# Redesigning a minibinder for a bacterial TIGR02265 family protein

The target, a TIGR02265 family protein or one domain of it: MNVKGTALAVLPIFIESKFGKEGLNKWLESLNTEAVALYQEANTIKLNQWYPLKESYLEPTAALCELFYDNDPKGAWEVGRFSADYALKGVYKAFVKMTSVSFFIKRASLLMTTYYQPSTMELKSSTYSQAVLHMTEFPEAHHLIESRIGGWIQRSLEIHGCKEVAVETTKSLADDDPHTEFILSWK

The starting minibinder, 65 residues long: STEERAENLLDLYVQEPHKILESDARRIVDLYSKIKNTKDPKKKEKYRRALKKLADRVEEEVRRQ

Structure prediction before any mutation:
């Protein structure tokens, strides 16, 4: 599978923001040779290009979880939350707030599939306080990737104006389920 | 529809912010908002025509990249 450069470029920004320059250097030192080549210098990553998911995204994400989060997938969740703040600001935030929650969830699910190739995500149902998303195509599914998607969804609903947002992964392609299921709830 | 094109351009602005000028994205949102909030059919159609022209130009600029 491949991942969009925009999803990669946020990783060093997140790490420096949360753990300082020293934390960023420690993370860079932990990376494989291919990943170091991508992350060592600003502007190496082309935002509109596709990169190998495992070596460029998954392994560097696992490294940050190991270094800073005691191997807890919460590290990927926090990257996801940060990525939503980074992506959904200014002009787009103004647009989002003019739309219904269900309309926004539909757009957000489609946006997620533009970062991963191949991928498919479907809004299965929505109510005034809940929604169900299914990720039905993701050949290299992994719990860290699902955690980052979950964090992104949670924060994006908060940015829209939803309160007490919870995102629960109840089925996972990484656990050999037929799809990954995210159950979204808010007040 | 013209509104759907605007929505898709704003999604592209989020995905690839280097492809669309922030000033163009701001104008797209402004016209989109005016279309949604205007009840006068003549004014609403005027805003749609303006948004269509803007979308045509921005889409062409994106294709050249």
């Amino acid at each position: 599978m491949n991942v969009k450069g925009t999803a990669l470029a946020v990783l060093p920004i997140f790490i420096e923001s949360k753990f300082g320059k020293e934390g960023l250097n420690k993370w860079l030192e932990s990376l494989n040779t291919e990943a170091v080549a991508l992350y060592q210098e600003a502007n190496t990553i082309k935002l509109n290009q596709w990169y190998p998911l495992k070596e460029s995204y998954l392994e560097p994400t696992a490294a940050l979880c190991e270094l800073f989060y005691d191997n807890d997938p919460k590290g990927a969740w926090e990257v996801g939350r940060f990525s939503a703040d980074y992506a959904l600001k200014g002009v787009y935030k103004a647009f989002v707030k003019m739309t219904s929650v269900s309309f926004f969830i539909k757009r957000a699910s489609l946006l997620m599939t533009t970062y991963y190739q191949p991928s498919t995500m479907e809004l299965k149902s929505s109510t005034y306080s809940q929604a169900v998303l299914h990720m039905t195509e993701f050949p290299e599914a992994h719990h860290l990737i699902e955690s980052r998607i979950g964090g992104w969804i949670q924060r994006s609903l908060e940015i829209h104006g939803c309160k007490e947002v919870a995102v629960e992964t109840t089925k996972s392609l990484a656990d050999d389920d037929p799809h990954t299921e995210f159950i979204l709830s808010w007040k | 529809s013209t509104e759907e094109r605007a929505e898709n351009l704003l999604d592209l602005y989020v995905q690839e912010p280097h492809k669309i000028l922030e000033s163009d994205a701001r104008r797209i949102v402004d016209l989109y908002s005016k279309i949604k909030n205007t009840k006068d059919p003549k004014k609403k159609e005027k805003y749609r025509r303006a948004l269509k022209k803007l979308a045509d130009r921005v889409e062409e600029e994106v294709r050249r990249q």

The site on the target is mostly helical. It offers nonpolar and aromatic side chains at A87, V91, Y92, F95, M98, F103 and L111, a positive charge at R107, and polar groups at T114 and the loop residue N48. The binder meets it with helix 1, helix 2 and the loop between them.

All structures here are computer models, and every effect on binding is predicted from them rather than measured. Each trial mutates the current lead, meaning the best design so far.

## 1. Positions 14 and 36

With V to E at position 14 and K to A at position 36, the binder is predicted to be an essentially unchanged partner for the target. On helix 1, V14 rests against target A87 and Y92, whereas E14 lies against Y92 and L111. On helix 2, alanine gives up the hydrogen bond from K36 to the backbone of target M98. That bond seems dispensable, although the two mutations could offset each other. Neither is kept.

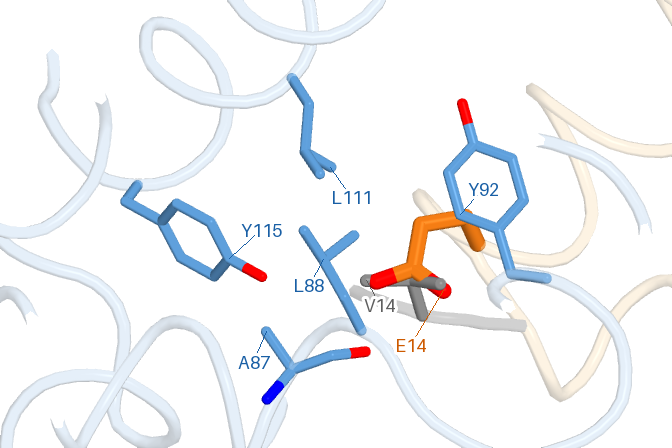
V to E at position 14 near target A87, Y92 and L111, with the old side chain gray, the new one orange and target residues blue. Each close-up shows one of several predicted models, with close polar atoms joined by dashes; the text goes by what most predictions agree on, which may be fewer bonds.

## 2. Positions 15 and 16

The variant with Q to M at position 15 and E to Q at position 16 looks, in the prediction, neither better nor worse than the current lead. Methionine at the end of helix 1 touches target L111 and T114, just as glutamine does. Loop position 16 loses contact with target N48, while binder K36 settles against target M98. The exchange brings no clear benefit, and the lead stays.

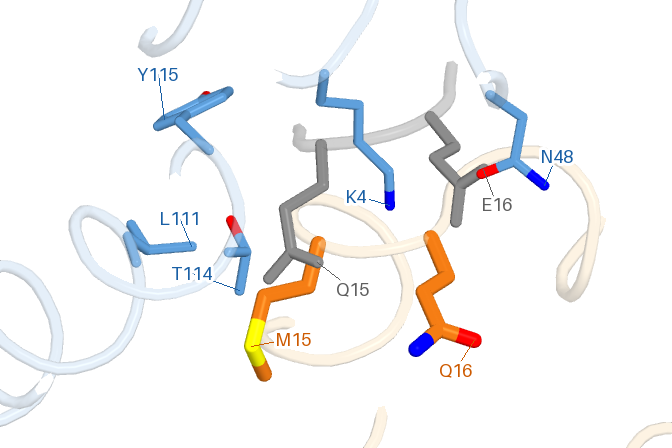
Q to M at position 15 and E to Q at position 16, with target K4, N48, L111 and T114.

## 3. Positions 8 and 10

The predicted effect of N to L at position 8 with L to E at position 10 is negative. In the lead, these helix 1 residues have different jobs: N8 hydrogen-bonds to target R107, and L10 sits against target Y92 and F95. Leucine's side chain cannot make that bond, and glutamate would bring a charge among aromatic rings. Either could be costly, but the variant cannot be placed reliably on the target, so its contacts are unknown. Both mutations are dropped.

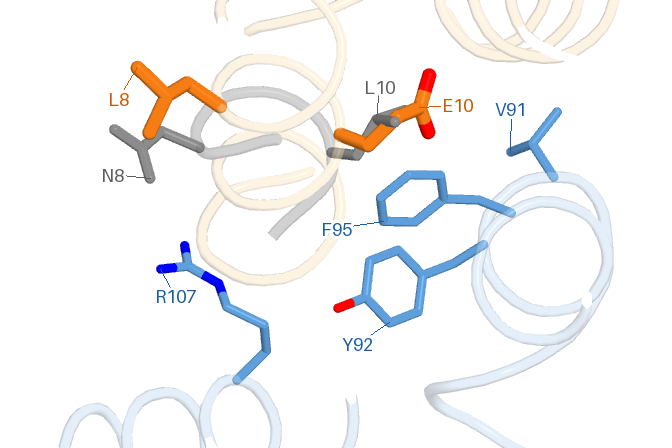
N to L at position 8 and L to E at position 10, with target Y92, F95 and R107.

## 4. Positions 7 and 8

For E to D at position 7 with N to F at position 8, the predicted call is reduced binding. Binder E7 lies along target F95 and F103, probably using its methylene groups, and aspartate is a carbon shorter. Phenylalanine removes the amide that bonds to target R107. With no dependable model of this complex, both explanations remain inferences. The lead is unchanged.

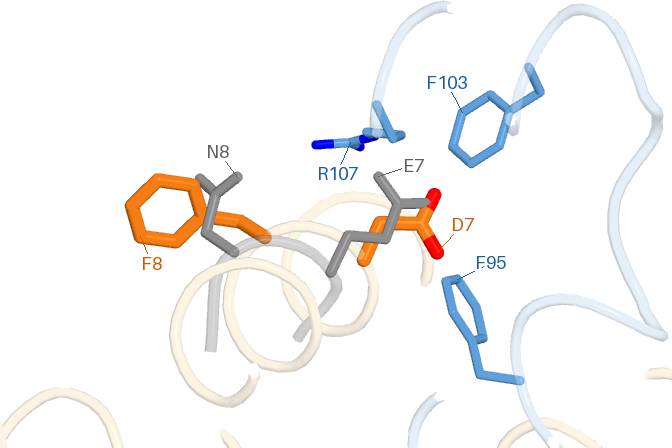
E to D at position 7 and N to F at position 8, with target F95, F103 and R107.

## 5. Positions 10 and 16

Between the current lead and a variant with L to A at position 10 and E to Q at position 16, the better predicted binder is the lead, which we keep. The variant's placement is uncertain. Since Q16 also appears in the neutral trial 2, suspicion falls on alanine, which may be too small to cover target Y92 and F95.

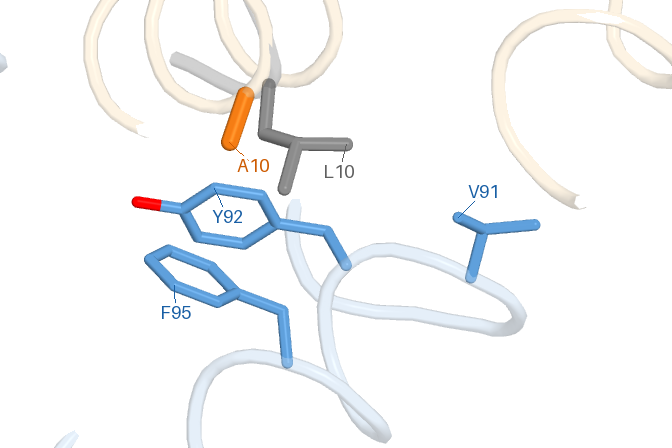
L to A at position 10, overlaid on the earlier design's pose beside target V91, Y92 and F95.

## 6. Position 15

If Q to A at position 15 is introduced, the target is expected to hold the binder about as tightly as before. Alanine retains contact with target T114 but no longer reaches L111. A long side chain thus appears unnecessary here. The mutation is not adopted.

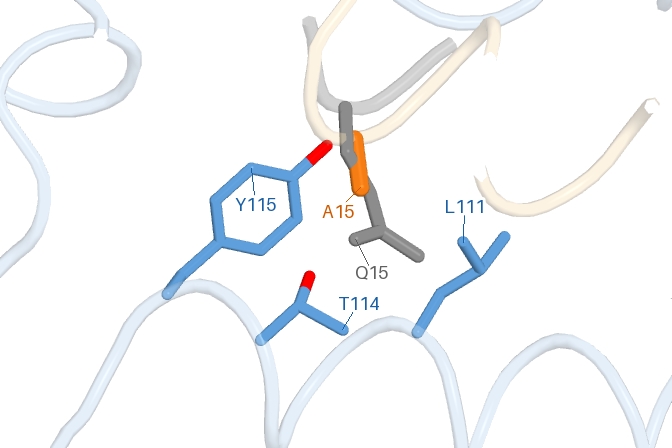
Q to A at position 15, with target L111, T114 and Y115.

## 7. Positions 7 and 26

The variant with E to Q at position 7 and R to M at position 26 looks like a worse binder in the modelling. In the lead, E7 meets target F95 and F103, and R26 on helix 2 meets target V91. Both replacements remove a charge while keeping a fairly long side chain. The old contacts do not explain the loss, and no trustworthy new ones are available. The variant is set aside.

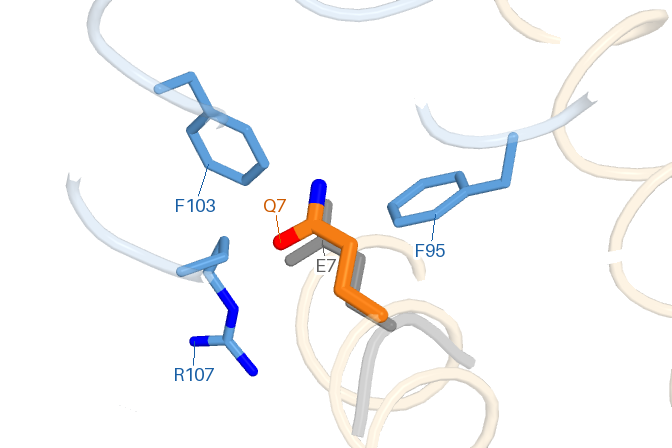
E to Q at position 7, with target F95, F103 and R107.

## 8. Positions 11 and 32

Together, D to M at position 11 and Y to E at position 32 have a negative effect on computed binding. Binder D11 forms a hydrogen bond with target Y92 and a salt bridge with R107, which methionine cannot reproduce. Binder Y32 covers target F95 and M98, a greasy surface unlikely to welcome glutamate. The variant has no well-defined bound position, and the two costs cannot be separated. Neither mutation is kept.

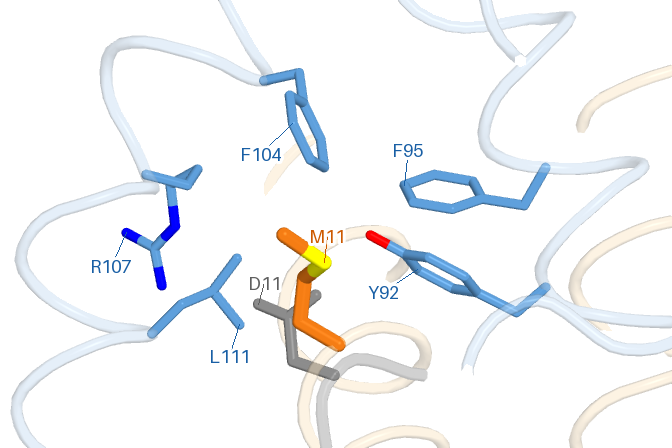
D to M at position 11, with target Y92, R107 and L111.

## 9. Position 29

Next is V to L at position 29, and the prediction is enhanced binding. From helix 2, valine reaches only target V91. Leucine holds that contact and extends to A94 and F95, so its extra carbon probably fills spare room against a nonpolar surface. This variant becomes the current lead.

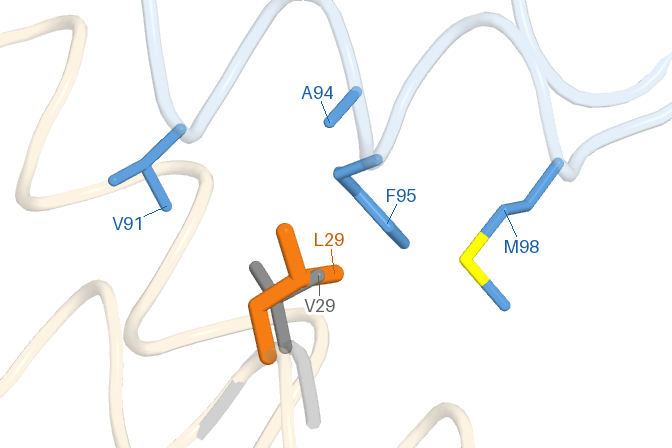
V to L at position 29, with target V91, A94 and F95.

## 10. Positions 25 and 33

Set against a variant with A to E at position 25 and S to M at position 33, the current lead is by far the better predicted binder. The small helix 2 residues A25 and S33 face target V91 and M98, respectively. Larger ones may crowd the interface, and glutamate may bury a charge, but no reliable complex emerges to tell us. We keep the lead.

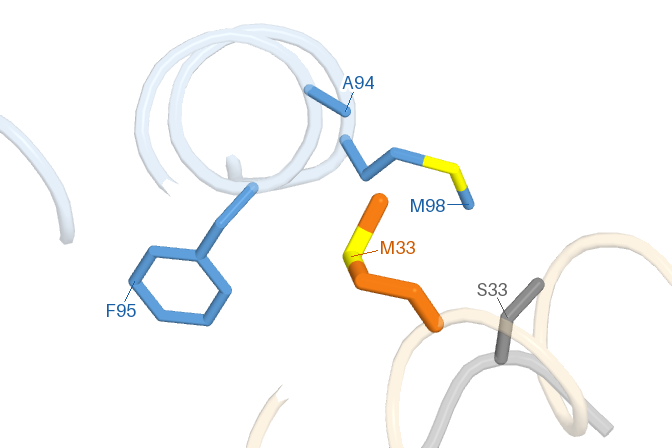
S to M at position 33, with target A94, F95 and M98.

## 11. Positions 7 and 26

With E to N at position 7 and R to W at position 26, the binder is predicted to be a far looser partner. Asparagine shortens and neutralizes the side chain lying on target F95 and F103, while tryptophan adds bulk beside target V91. The bound arrangement is unresolved, and this trial alone cannot assign the loss. The pair is discarded.

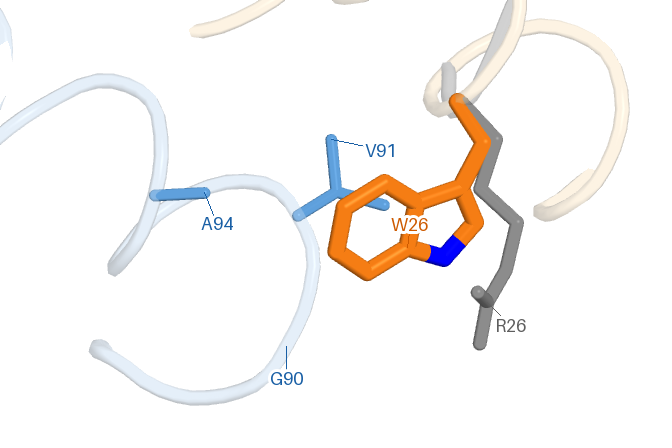
R to W at position 26, overlaid on the earlier design's pose beside target G90, V91 and A94.

## 12. Position 10

The variant with only L to A at position 10 is modelled as a far worse binder than the current lead, and it finds no convincing fit. Here the loss belongs to a single mutation, supporting the suspicion from trial 5. Leucine's bulk against target Y92 and F95 probably anchors helix 1, so L10 stays.

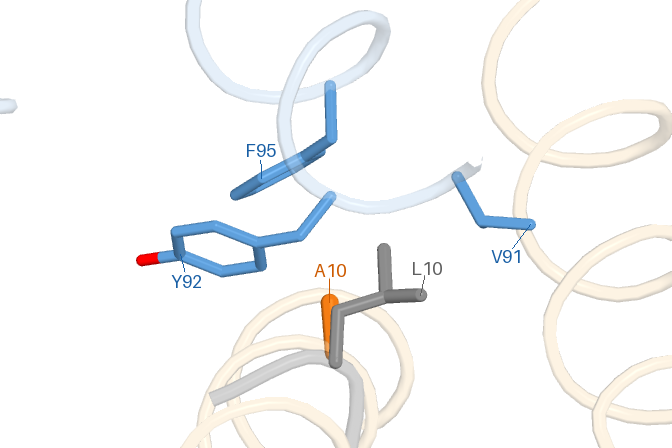
L to A at position 10, with target V91, Y92 and F95.

## 13. Position 26

The predicted effect of R to W at position 26 alone is neutral. Tryptophan keeps the contact with target V91 and adds G90 and A94, while binder Y13 also comes against V91. Extra contact therefore need not improve a design, and the lead stays. The result also points to N7, alone or combined with W26, as the problem in trial 11.

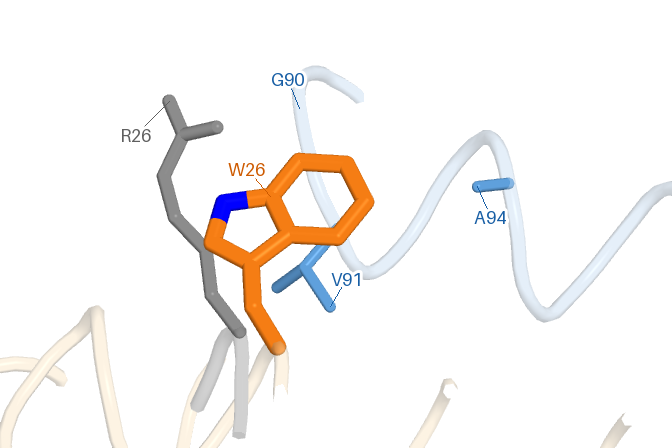
R to W at position 26, with target G90, V91 and A94.

## 14. Positions 16 and 19

For E to T at position 16 with K to S at position 19, the predicted call is greatly enhanced binding. In the current lead, E16 forms a salt bridge with target K4, whereas threonine only grazes K4 and N48. Position 19, also in the loop, has no lasting target contact before or after.

The new contacts appear among the neighbors. Binder Q15 gains a backbone hydrogen bond to target K4. Binder P17 gains one to target N48 and nestles against L47, while binder H18 leaves N48. The loop plausibly settles into a better-fitting shape, though neither mutation can be credited alone. Both are carried forward.

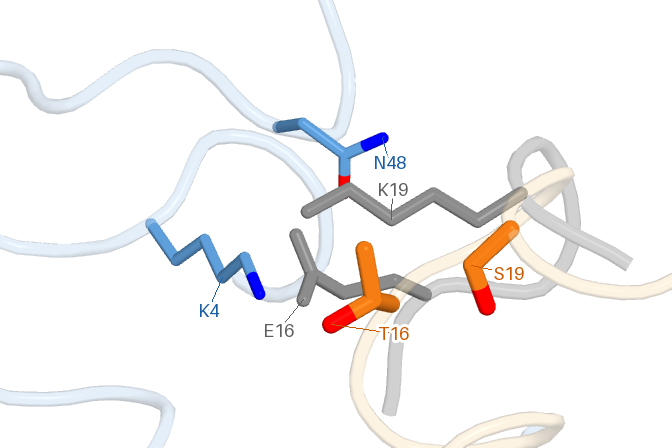
E to T at position 16 and K to S at position 19, with target K4 and N48.

## 15. Positions 14 and 15

Of the current lead and a variant with V to F at position 14 and Q to A at position 15, the better predicted binder is the variant. In the lead, V14 touches target A87, Y92 and L111. Phenylalanine keeps these and reaches L88 and W152. Binder A15 loses target L111 but retains T114 and the backbone bond to K4. Elsewhere, binder D11 now meets target L111, and binder P17 meets target T6.

A ring filling a hydrophobic pocket is the likelier explanation, since A15 alone is neutral in trial 6, albeit on an earlier design. Both mutations are kept.

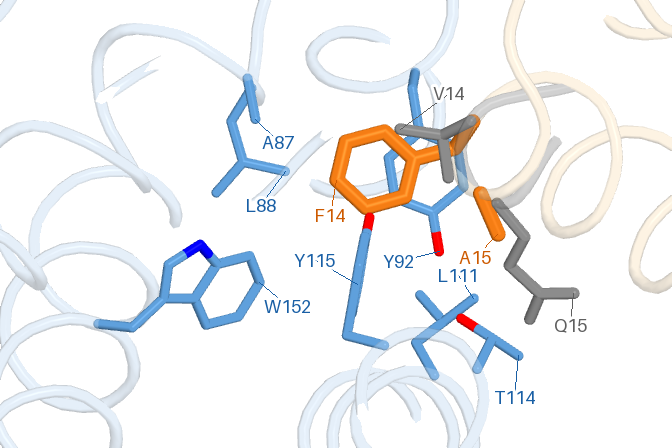
V to F at position 14 and Q to A at position 15, with target L88, Y92, L111, T114 and W152.

## What this target wants from a binder

The best design overall: STEERAENLLDLYFATPHSILESDARRILDLYSKIKNTKDPKKKEKYRRALKKLADRVEEEVRRQ

It carries F14, A15, T16, S19 and L29, and is predicted to bind far better than the start. Its interface is modelled with confidence, and T16 now hydrogen-bonds to target K4.

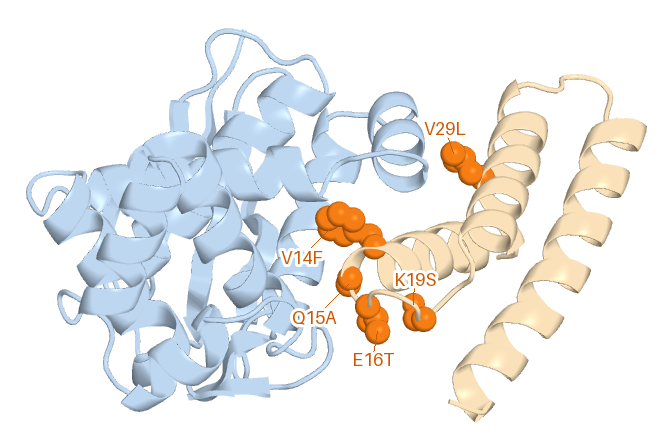
The final complex, with the target pale blue, the binder pale orange and side chains that differ from the start as orange spheres.

The predictions favor a hydrophobic center: leucine at 10 against target Y92 and F95, phenylalanine at 14 reaching L88 and W152, and leucine at 29 across V91, A94 and F95. Around it, they favor retaining binder E7 and Y32 beside target F95, and binder N8 and D11 as polar partners for target R107, although that evidence comes from paired mutations. In the loop, they favor T16 with S19, accompanied by nearby backbone bonds to target K4 and N48.

Binder positions 15 and 36 appear tolerant, and 26 accepts tryptophan without benefit. The predictions argue most directly against shrinking L10. They also caution against replacing E7, removing the polar groups at 8 and 11, placing glutamate against nonpolar surface at 10 or 32, and enlarging A25 and S33 together.